# Mutating a minibinder against molybdopterin synthase catalytic subunit

The target is the molybdopterin synthase catalytic subunit.

Target sequence: MEVLIKIKDTITVQEALDFIHTPECGGEVIFAGTVRNHTKQQPVTKLFYECYEEMALLEMHKIAQQVQEKWDVKKLAMLHAIGDKYPGELAVVIAVSSAHRGIAFDACEYTIDTLKETVPIWKKEFFDVEI

Starting binder: MSRVEEYAEELREEMYHFARILGKLGEETEEEADRLAEEFVEEVDRKAREIEETDLSPKRKAAILYNWGSDRFMEYAREIVRKLKEILAAQ

A model of the two together, with the target as the first chain:
Amino acid sequence: MEVLIKIKDTITVQEALDFIHTPECGGEVIFAGTVRNHTKQQPVTKLFYECYEEMALLEMHKIAQQVQEKWDVKKLAMLHAIGDKYPGELAVVIAVSSAHRGIAFDACEYTIDTLKETVPIWKKEFFDVEI
Amino acid sequence: MSRVEEYAEELREEMYHFARILGKLGEETEEEADRLAEEFVEEVDRKAREIEETDLSPKRKAAILYNWGSDRFMEYAREIVRKLKEILAAQ
């Protein structure tokens, strides 16, 4: 399994898609996590993402090893944004390619769920407030 | 449940989740992460009570709490990470 793992300010779906695209795979699944403009019915003006980068990269590589052990995935991309993100912007992209779509869906869901449970990336939300 | 309490609960749950993630990085770190997380939770509870006593609308109260809580969360998260780095470097 080939793996692309990055934590950086700007991420794109195209970078993940370009990595996973291969003629030997007929199943490609992409999850794009974006910044919402509301949390609990309050308008959000932006998010700020931070991480413990060394440990976040180690944990993301462990997720890749678990995916390889569970499924015949050909390529896996995990891209996460850091810094200021505004409504509609990308926070995370997970991309998976496999021979057929079933494995790609299962592996993509496992990857994003496990990332949220185990990777030390956190956020601060900023609400529009009038005092 | 008031809107202030809804946001207070979100702040508490996010900190407990964060501490749980970092507690899995090492046994010695779990105790320290939990201690700092409980300090944060106690601050949120105190701040929520103070804000509830103001004459602001429920929507404004909750947003003020969460903006303050997000700043405090970032400070605690950085402190927890700093403590973990010290513990891991000593091994």
């Amino acid at each position: 399994m080939e793996v692309l793992i990055k934590i950086k300010d700007t991420i794109t779906v195209q970078e993940a898609l370009d990595f996973i695209h291969t003629p030997e795979c007929g199943g490609e699944v992409i999850f794009a996590g974006t910044v919402r403009n509301h949390t609990k019915q309050q308008p959000v003006t932006k998010l700020f993402y931070e991480c413990y980068e060394e440990m976040a990269l180690l944990e993301m590589h462990k997720i890749a090893q678990q995916v390889q052990e569970k499924w015949d995935v050909k390529k896996l991309a995990m891209l996460h944004a850091i810094g200021d993100k505004y409504p509609g912007e990308l926070a995370v992209v997970i991309a998976v390619s496999s021979a057929h779509r079933g494995i790609a869906f299962d592996a993509c869901e496992y990857t994003i769920d496990t990332l949220k449970e185990t990777v030390p990336i956190w956020k601060k939300e900023f609400f529009d407030v009038e005092i | 449940m008031s809107r202030v309490e809804e946001y207070a609960e979100e702040l508490r749950e996010e900190m407990y989740h964060f501490a749980r993630i970092l507690g899995k990085l090492g046994e010695e770190t779990e105790e320290e992460a939990d201690r700092l997380a409980e300090e944060f939770v106690e601050e949120v509870d105190r701040k929520a009570r103070e804000i509830e006593e103001t004459d602001l609308s429920p929507k404004r109260k909750a947003a003020i709490l969460y903006n303050w809580g997000s700043d405090r969360f970032m400070e605690y998260a950085r402190e927890i990470v700093r403590k973990l780095k010290e513990i891991l470097a000593a091994q």

All structures and binding outcomes here are computed by a structure prediction model, and none is measured in an experiment.

## Along binder helices 1 and 3

What does mutating the starting binder from L to Y at position 88, in helix 3, do?

Predicted binding is essentially unchanged. Leucine only grazes target Y52, and the larger tyrosine does no more. The starting design remains the incumbent, the best design so far, on which the next mutation is made.

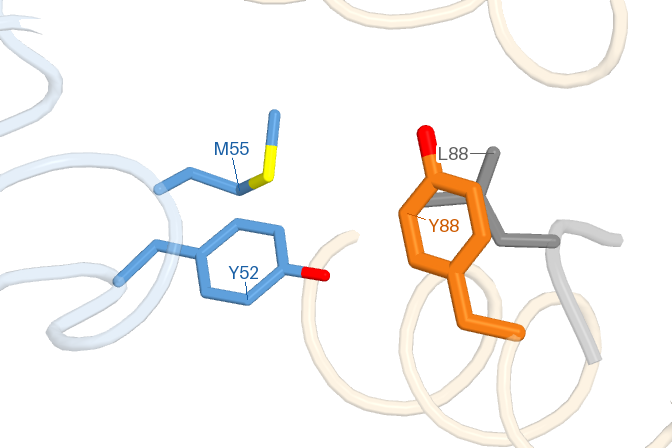
L to Y at position 88 with target Y52 and M55, showing the old side chain in gray, the new in orange and target residues in blue. Throughout, dashed lines are the polar contacts of just the one model drawn; only those that persist from model to model count as bonds in the text.

How does F to M at position 73, in helix 3, fare?

It is predicted to be tolerated, and the incumbent stays. The phenylalanine ring rests against target W122, whereas methionine finds no lasting partner, so this aromatic contact appears dispensable.

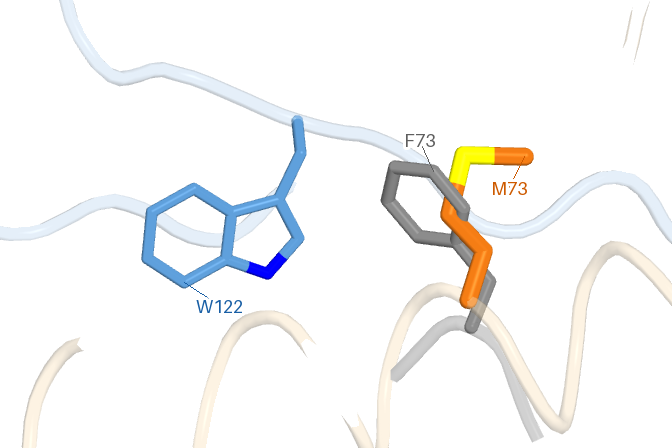
F to M at position 73, with target W122.

What follows from reversing a charge in helix 1, R to E at position 20?

The reversal is predicted to be harmless but is not kept. Arginine's salt bridge to target E117 disappears, and glutamate makes no stable contact. Elsewhere, target K124 trades its salt bridge with binder D71 for one with binder E14.

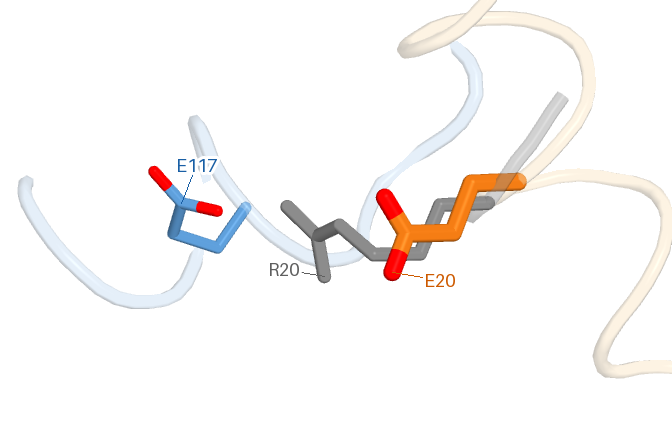
R to E at position 20, with target E117.

What about F to I at position 18, also in helix 1?

Predicted binding is greatly improved, and this variant becomes the incumbent. Phenylalanine touches only target W122, while isoleucine lies against both P120 and W122. Binder R3 and Y7 also gain hydrogen bonds to target Q42. An aliphatic side chain may fit this hydrophobic patch more easily than a broad, rigid ring.

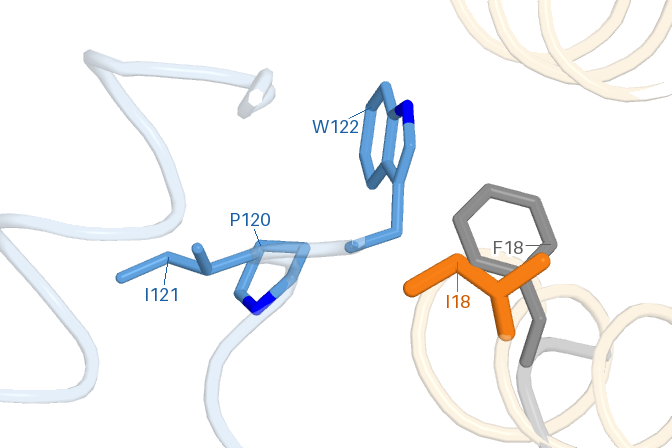
F to I at position 18, with target P120, I121 and W122.

## The target's W122 to F127 strand and nearby loops

Does R to F at position 60, early in helix 3, make a difference?

Predicted binding stays about level, so arginine remains. Its hydrogen bond to the backbone of target V129 is lost, and phenylalanine forms no regular contact in its place. That bond may matter little, or new packing by binder L25 may offset it.

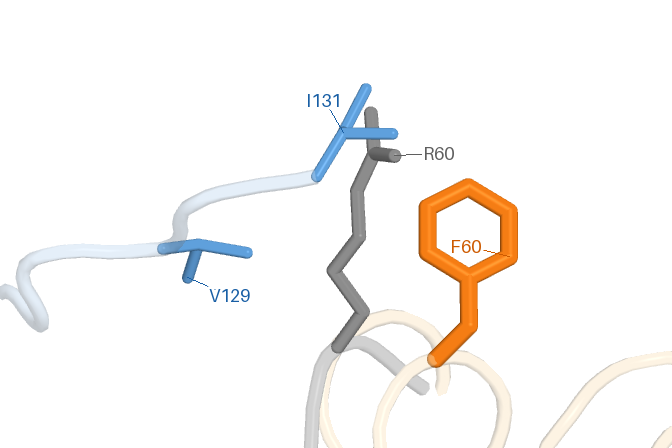
R to F at position 60, with target V129 and I131.

How does the incumbent respond to F to L at position 73?

This mutation is predicted to be harmless and is left behind. In the incumbent, the ring contacts target W122 and K124, while leucine merely brushes target K123. As with methionine, losing the ring has no evident cost.

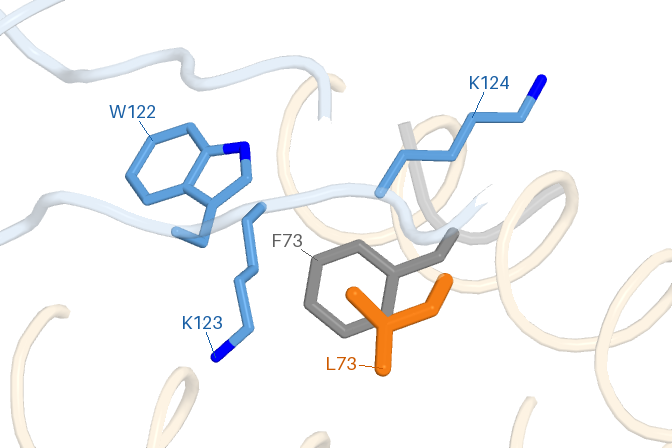
F to L at position 73, with target W122, K123 and K124.

What happens with S to G at position 70, within helix 3?

The mutation is computed to be favorable and joins I18 in the incumbent. Serine sits against target K124 and F126 and hydrogen bonds to the backbone of E125, whereas glycine hardly reaches K124. Lost contacts do not explain a gain, and glycine usually destabilizes helices. One possibility is that it lets the helix settle more comfortably against the strand.

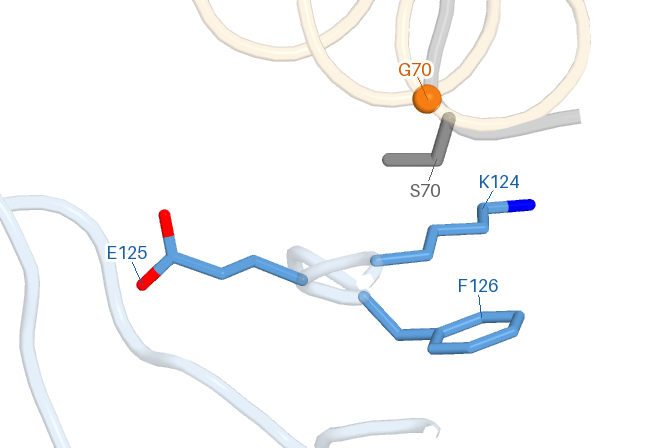
S to G at position 70, with target K124, E125 and F126.

One helical turn earlier, what does Y to N at position 66 bring?

It leaves predicted binding about the same, and the incumbent stands. Tyrosine hydrogen bonds to target E125 and leans on E125 and F127. Asparagine bonds to the E125 backbone and still touches F127, so the smaller amide plausibly does a similar job.

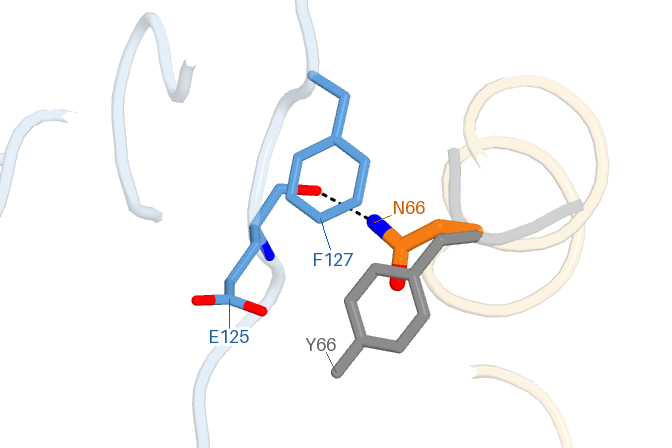
Y to N at position 66, with target E125 and F127.

How does Y to M at position 7, near the start of helix 1, turn out?

It is expected to help, and M7 is carried forward. Tyrosine hydrogen bonds to the backbone of target T39 and K40 and contacts K40, Q42 and F127. Methionine gives up those bonds but keeps K40 and F127, while binder R3 picks up a bond to the K40 backbone. A flexible nonpolar chain may suit the space between this loop and the strand.

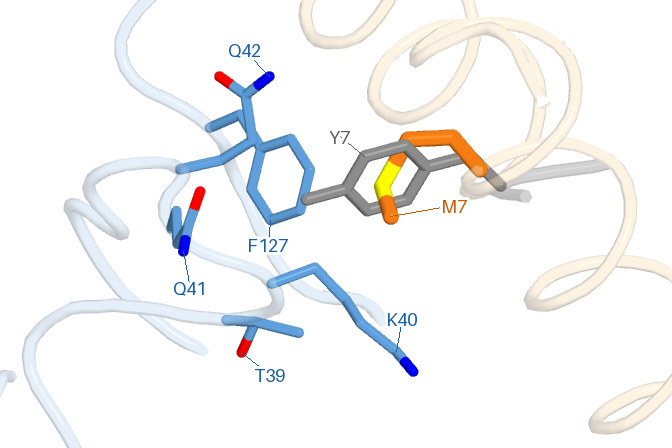
Y to M at position 7, with target T39, K40, Q42 and F127.

What comes of introducing a charge with F to K at position 73?

Lysine is predicted to be tolerated, without displacing the incumbent. Packing against target W122 gives way to a hydrogen bond with the backbone of target K123. With methionine, leucine and lysine all matching phenylalanine, this position seems permissive.

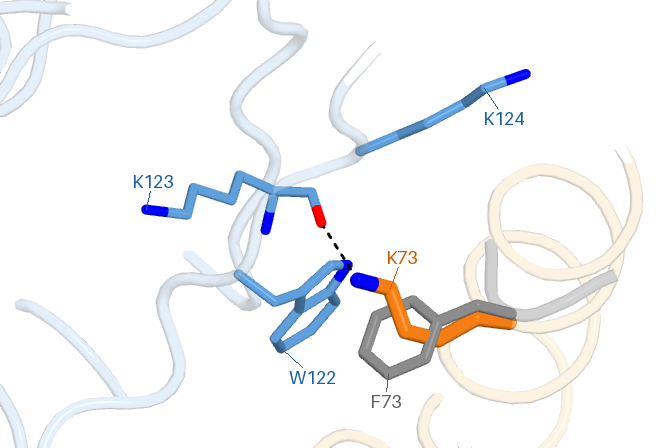
F to K at position 73, with target W122, K123 and K124.

And if the side chain is removed entirely, with Y to G at position 66?

The mutation is predicted to be advantageous and enters the incumbent. Tyrosine's hydrogen bond and packing dwindle to glancing contact with target E125 and F127, while binder M7 and A62 now meet target Q42. Removing bulk may let the binder reseat itself. Asparagine, which brings no gain, may still be too large, although that trial has tyrosine at position 7.

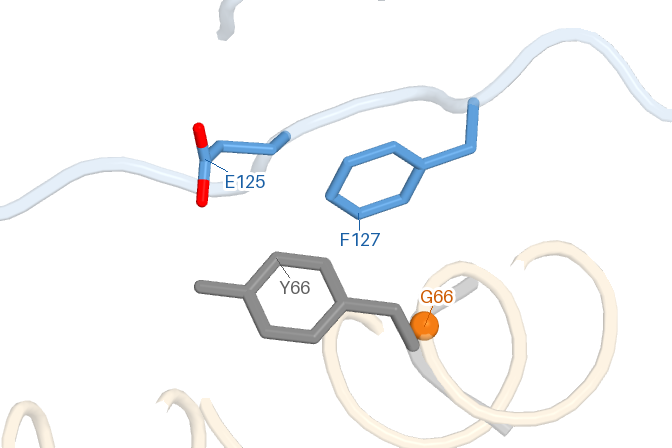
Y to G at position 66, with target E125 and F127.

What is the effect of A to V at position 63, in helix 3?

The computed effect is neutral, so alanine stays. Alanine touches target V129, and valine extends this to F127 and D128, while binder A62 loses target Q42. There is room for a larger group, but touching more residues need not improve a design.

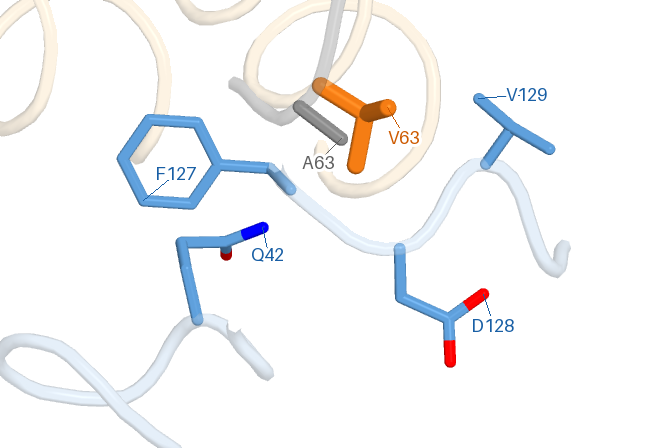
A to V at position 63, with target Q42, F127, D128 and V129.

## The target-facing side of helix 1

How does trimming I to V at position 21 play out?

Predicted binding is unchanged, and isoleucine is retained. It lies against target E117, T118 and P120, while valine meets T118, V119 and P120. Both branched hydrophobic side chains apparently cover this patch adequately.

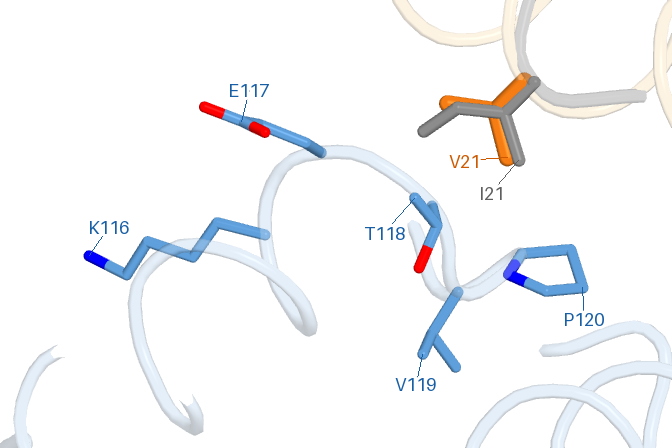
I to V at position 21, with target E117, T118, V119 and P120.

What results from removing a charge, E to I at position 10?

The swap is predicted to be harmless, and the incumbent holds. Glutamate touches target T39 and sits near the similarly charged E125, whereas isoleucine rests on target K40. Removing the acid brings no benefit, which suggests that any repulsion is mild.

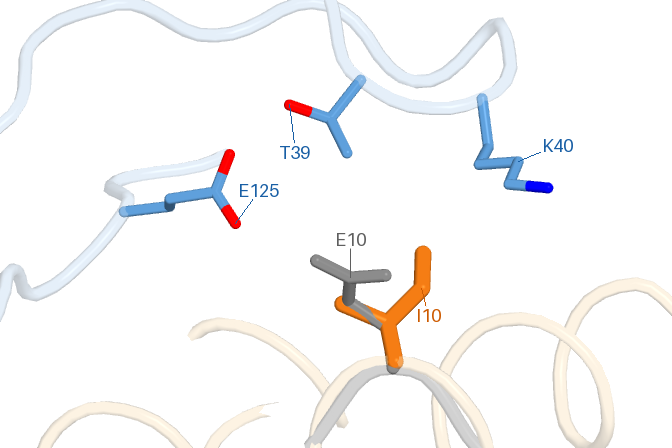
E to I at position 10, with target T39, K40 and E125.

## Around target E50, Y52 and W122

How does M to R at position 74, in helix 3, compare with the incumbent?

It is predicted to be damaging, so methionine stays. Methionine nestles among target F48, E50, W122 and K124. Arginine keeps the E50 and K124 contacts and adds a salt bridge to E50, but loses both aromatic residues. The new charge pair probably cannot repay that hydrophobic packing, especially as binder R78 already pairs with E50.

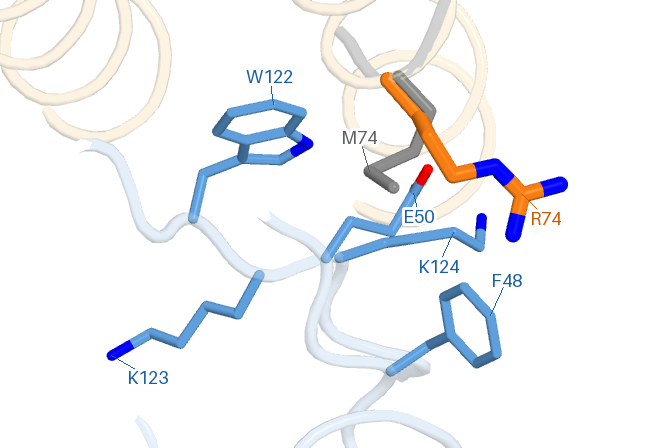
M to R at position 74, with target F48, E50, W122 and K124.

What does I to M at position 18 do?

Methionine is predicted to be tolerated, though it is not adopted. It keeps isoleucine's contact with target W122 and drops the one with P120. Isoleucine's earlier advantage over phenylalanine therefore probably owes more to shedding the ring than to reaching P120.

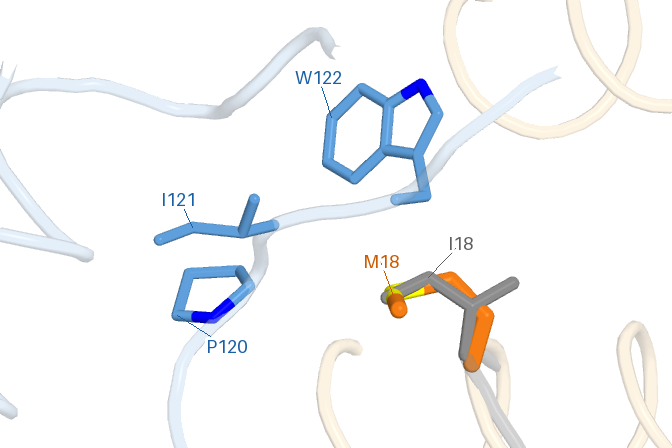
I to M at position 18, with target P120, I121 and W122.

Where does L to Y at position 25, in helix 1, leave the design?

Predicted binding is much as before, and the incumbent keeps leucine. Leucine spreads across target Y52, M55, E59 and P120. Tyrosine retains M55 and hydrogen bonds to E59, while binder K24 gains a salt bridge to E59 and a bond to the target T118 backbone. The polar gains seem to balance the lost packing.

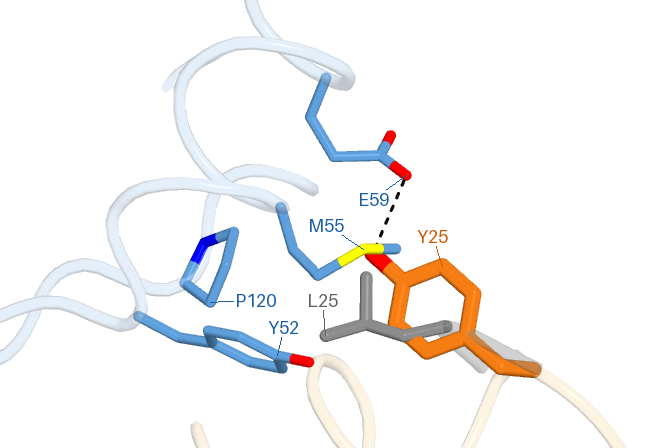
L to Y at position 25, with target Y52, M55, E59 and P120.

## The whole interface

The best design carries Y to M at position 7, F to I at position 18, Y to G at position 66 and S to G at position 70. Its predicted binding is greatly improved over the start, and its interface is modelled with confidence.

Final binder: MSRVEEMAEELREEMYHIARILGKLGEETEEEADRLAEEFVEEVDRKAREIEETDLSPKRKAAILGNWGGDRFMEYAREIVRKLKEILAAQ

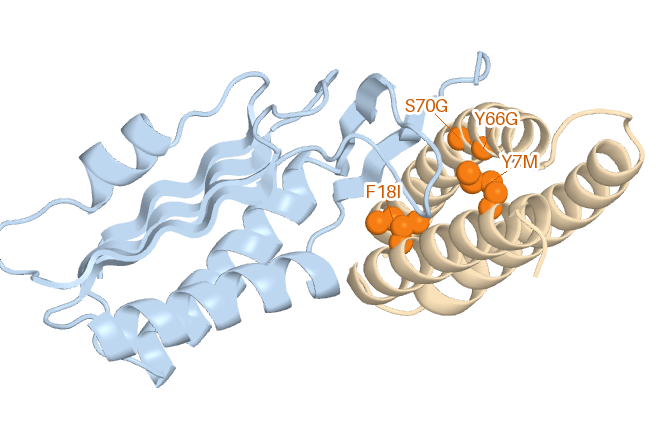
The final complex, with the target in pale blue, the binder in pale orange and side chains that differ from the start as orange spheres.

The predictions favor a hydrophobic center around target W122, contacted by binder I18, M74, A77 and V81, with binder I21 and L25 extending the surface over target P120. Position 18 does better with isoleucine or methionine than with phenylalanine. Position 74 favors methionine, which reaches target F48 and W122, and arginine is best avoided there despite its salt bridge.

Where helix 3 meets target K124 to F127, the predictions favor glycine at binder positions 66 and 70, even at the expense of hydrogen bonds. Binder position 7, beside target Q42 and F127, prefers flexible methionine to tyrosine. Binder positions 10, 20, 21, 25, 60, 63, 73 and 88 accept the alternatives tried without benefit. Overall, the predictions favor nonpolar side chains that fit the W122 patch and as little bulk as possible at positions 66 and 70.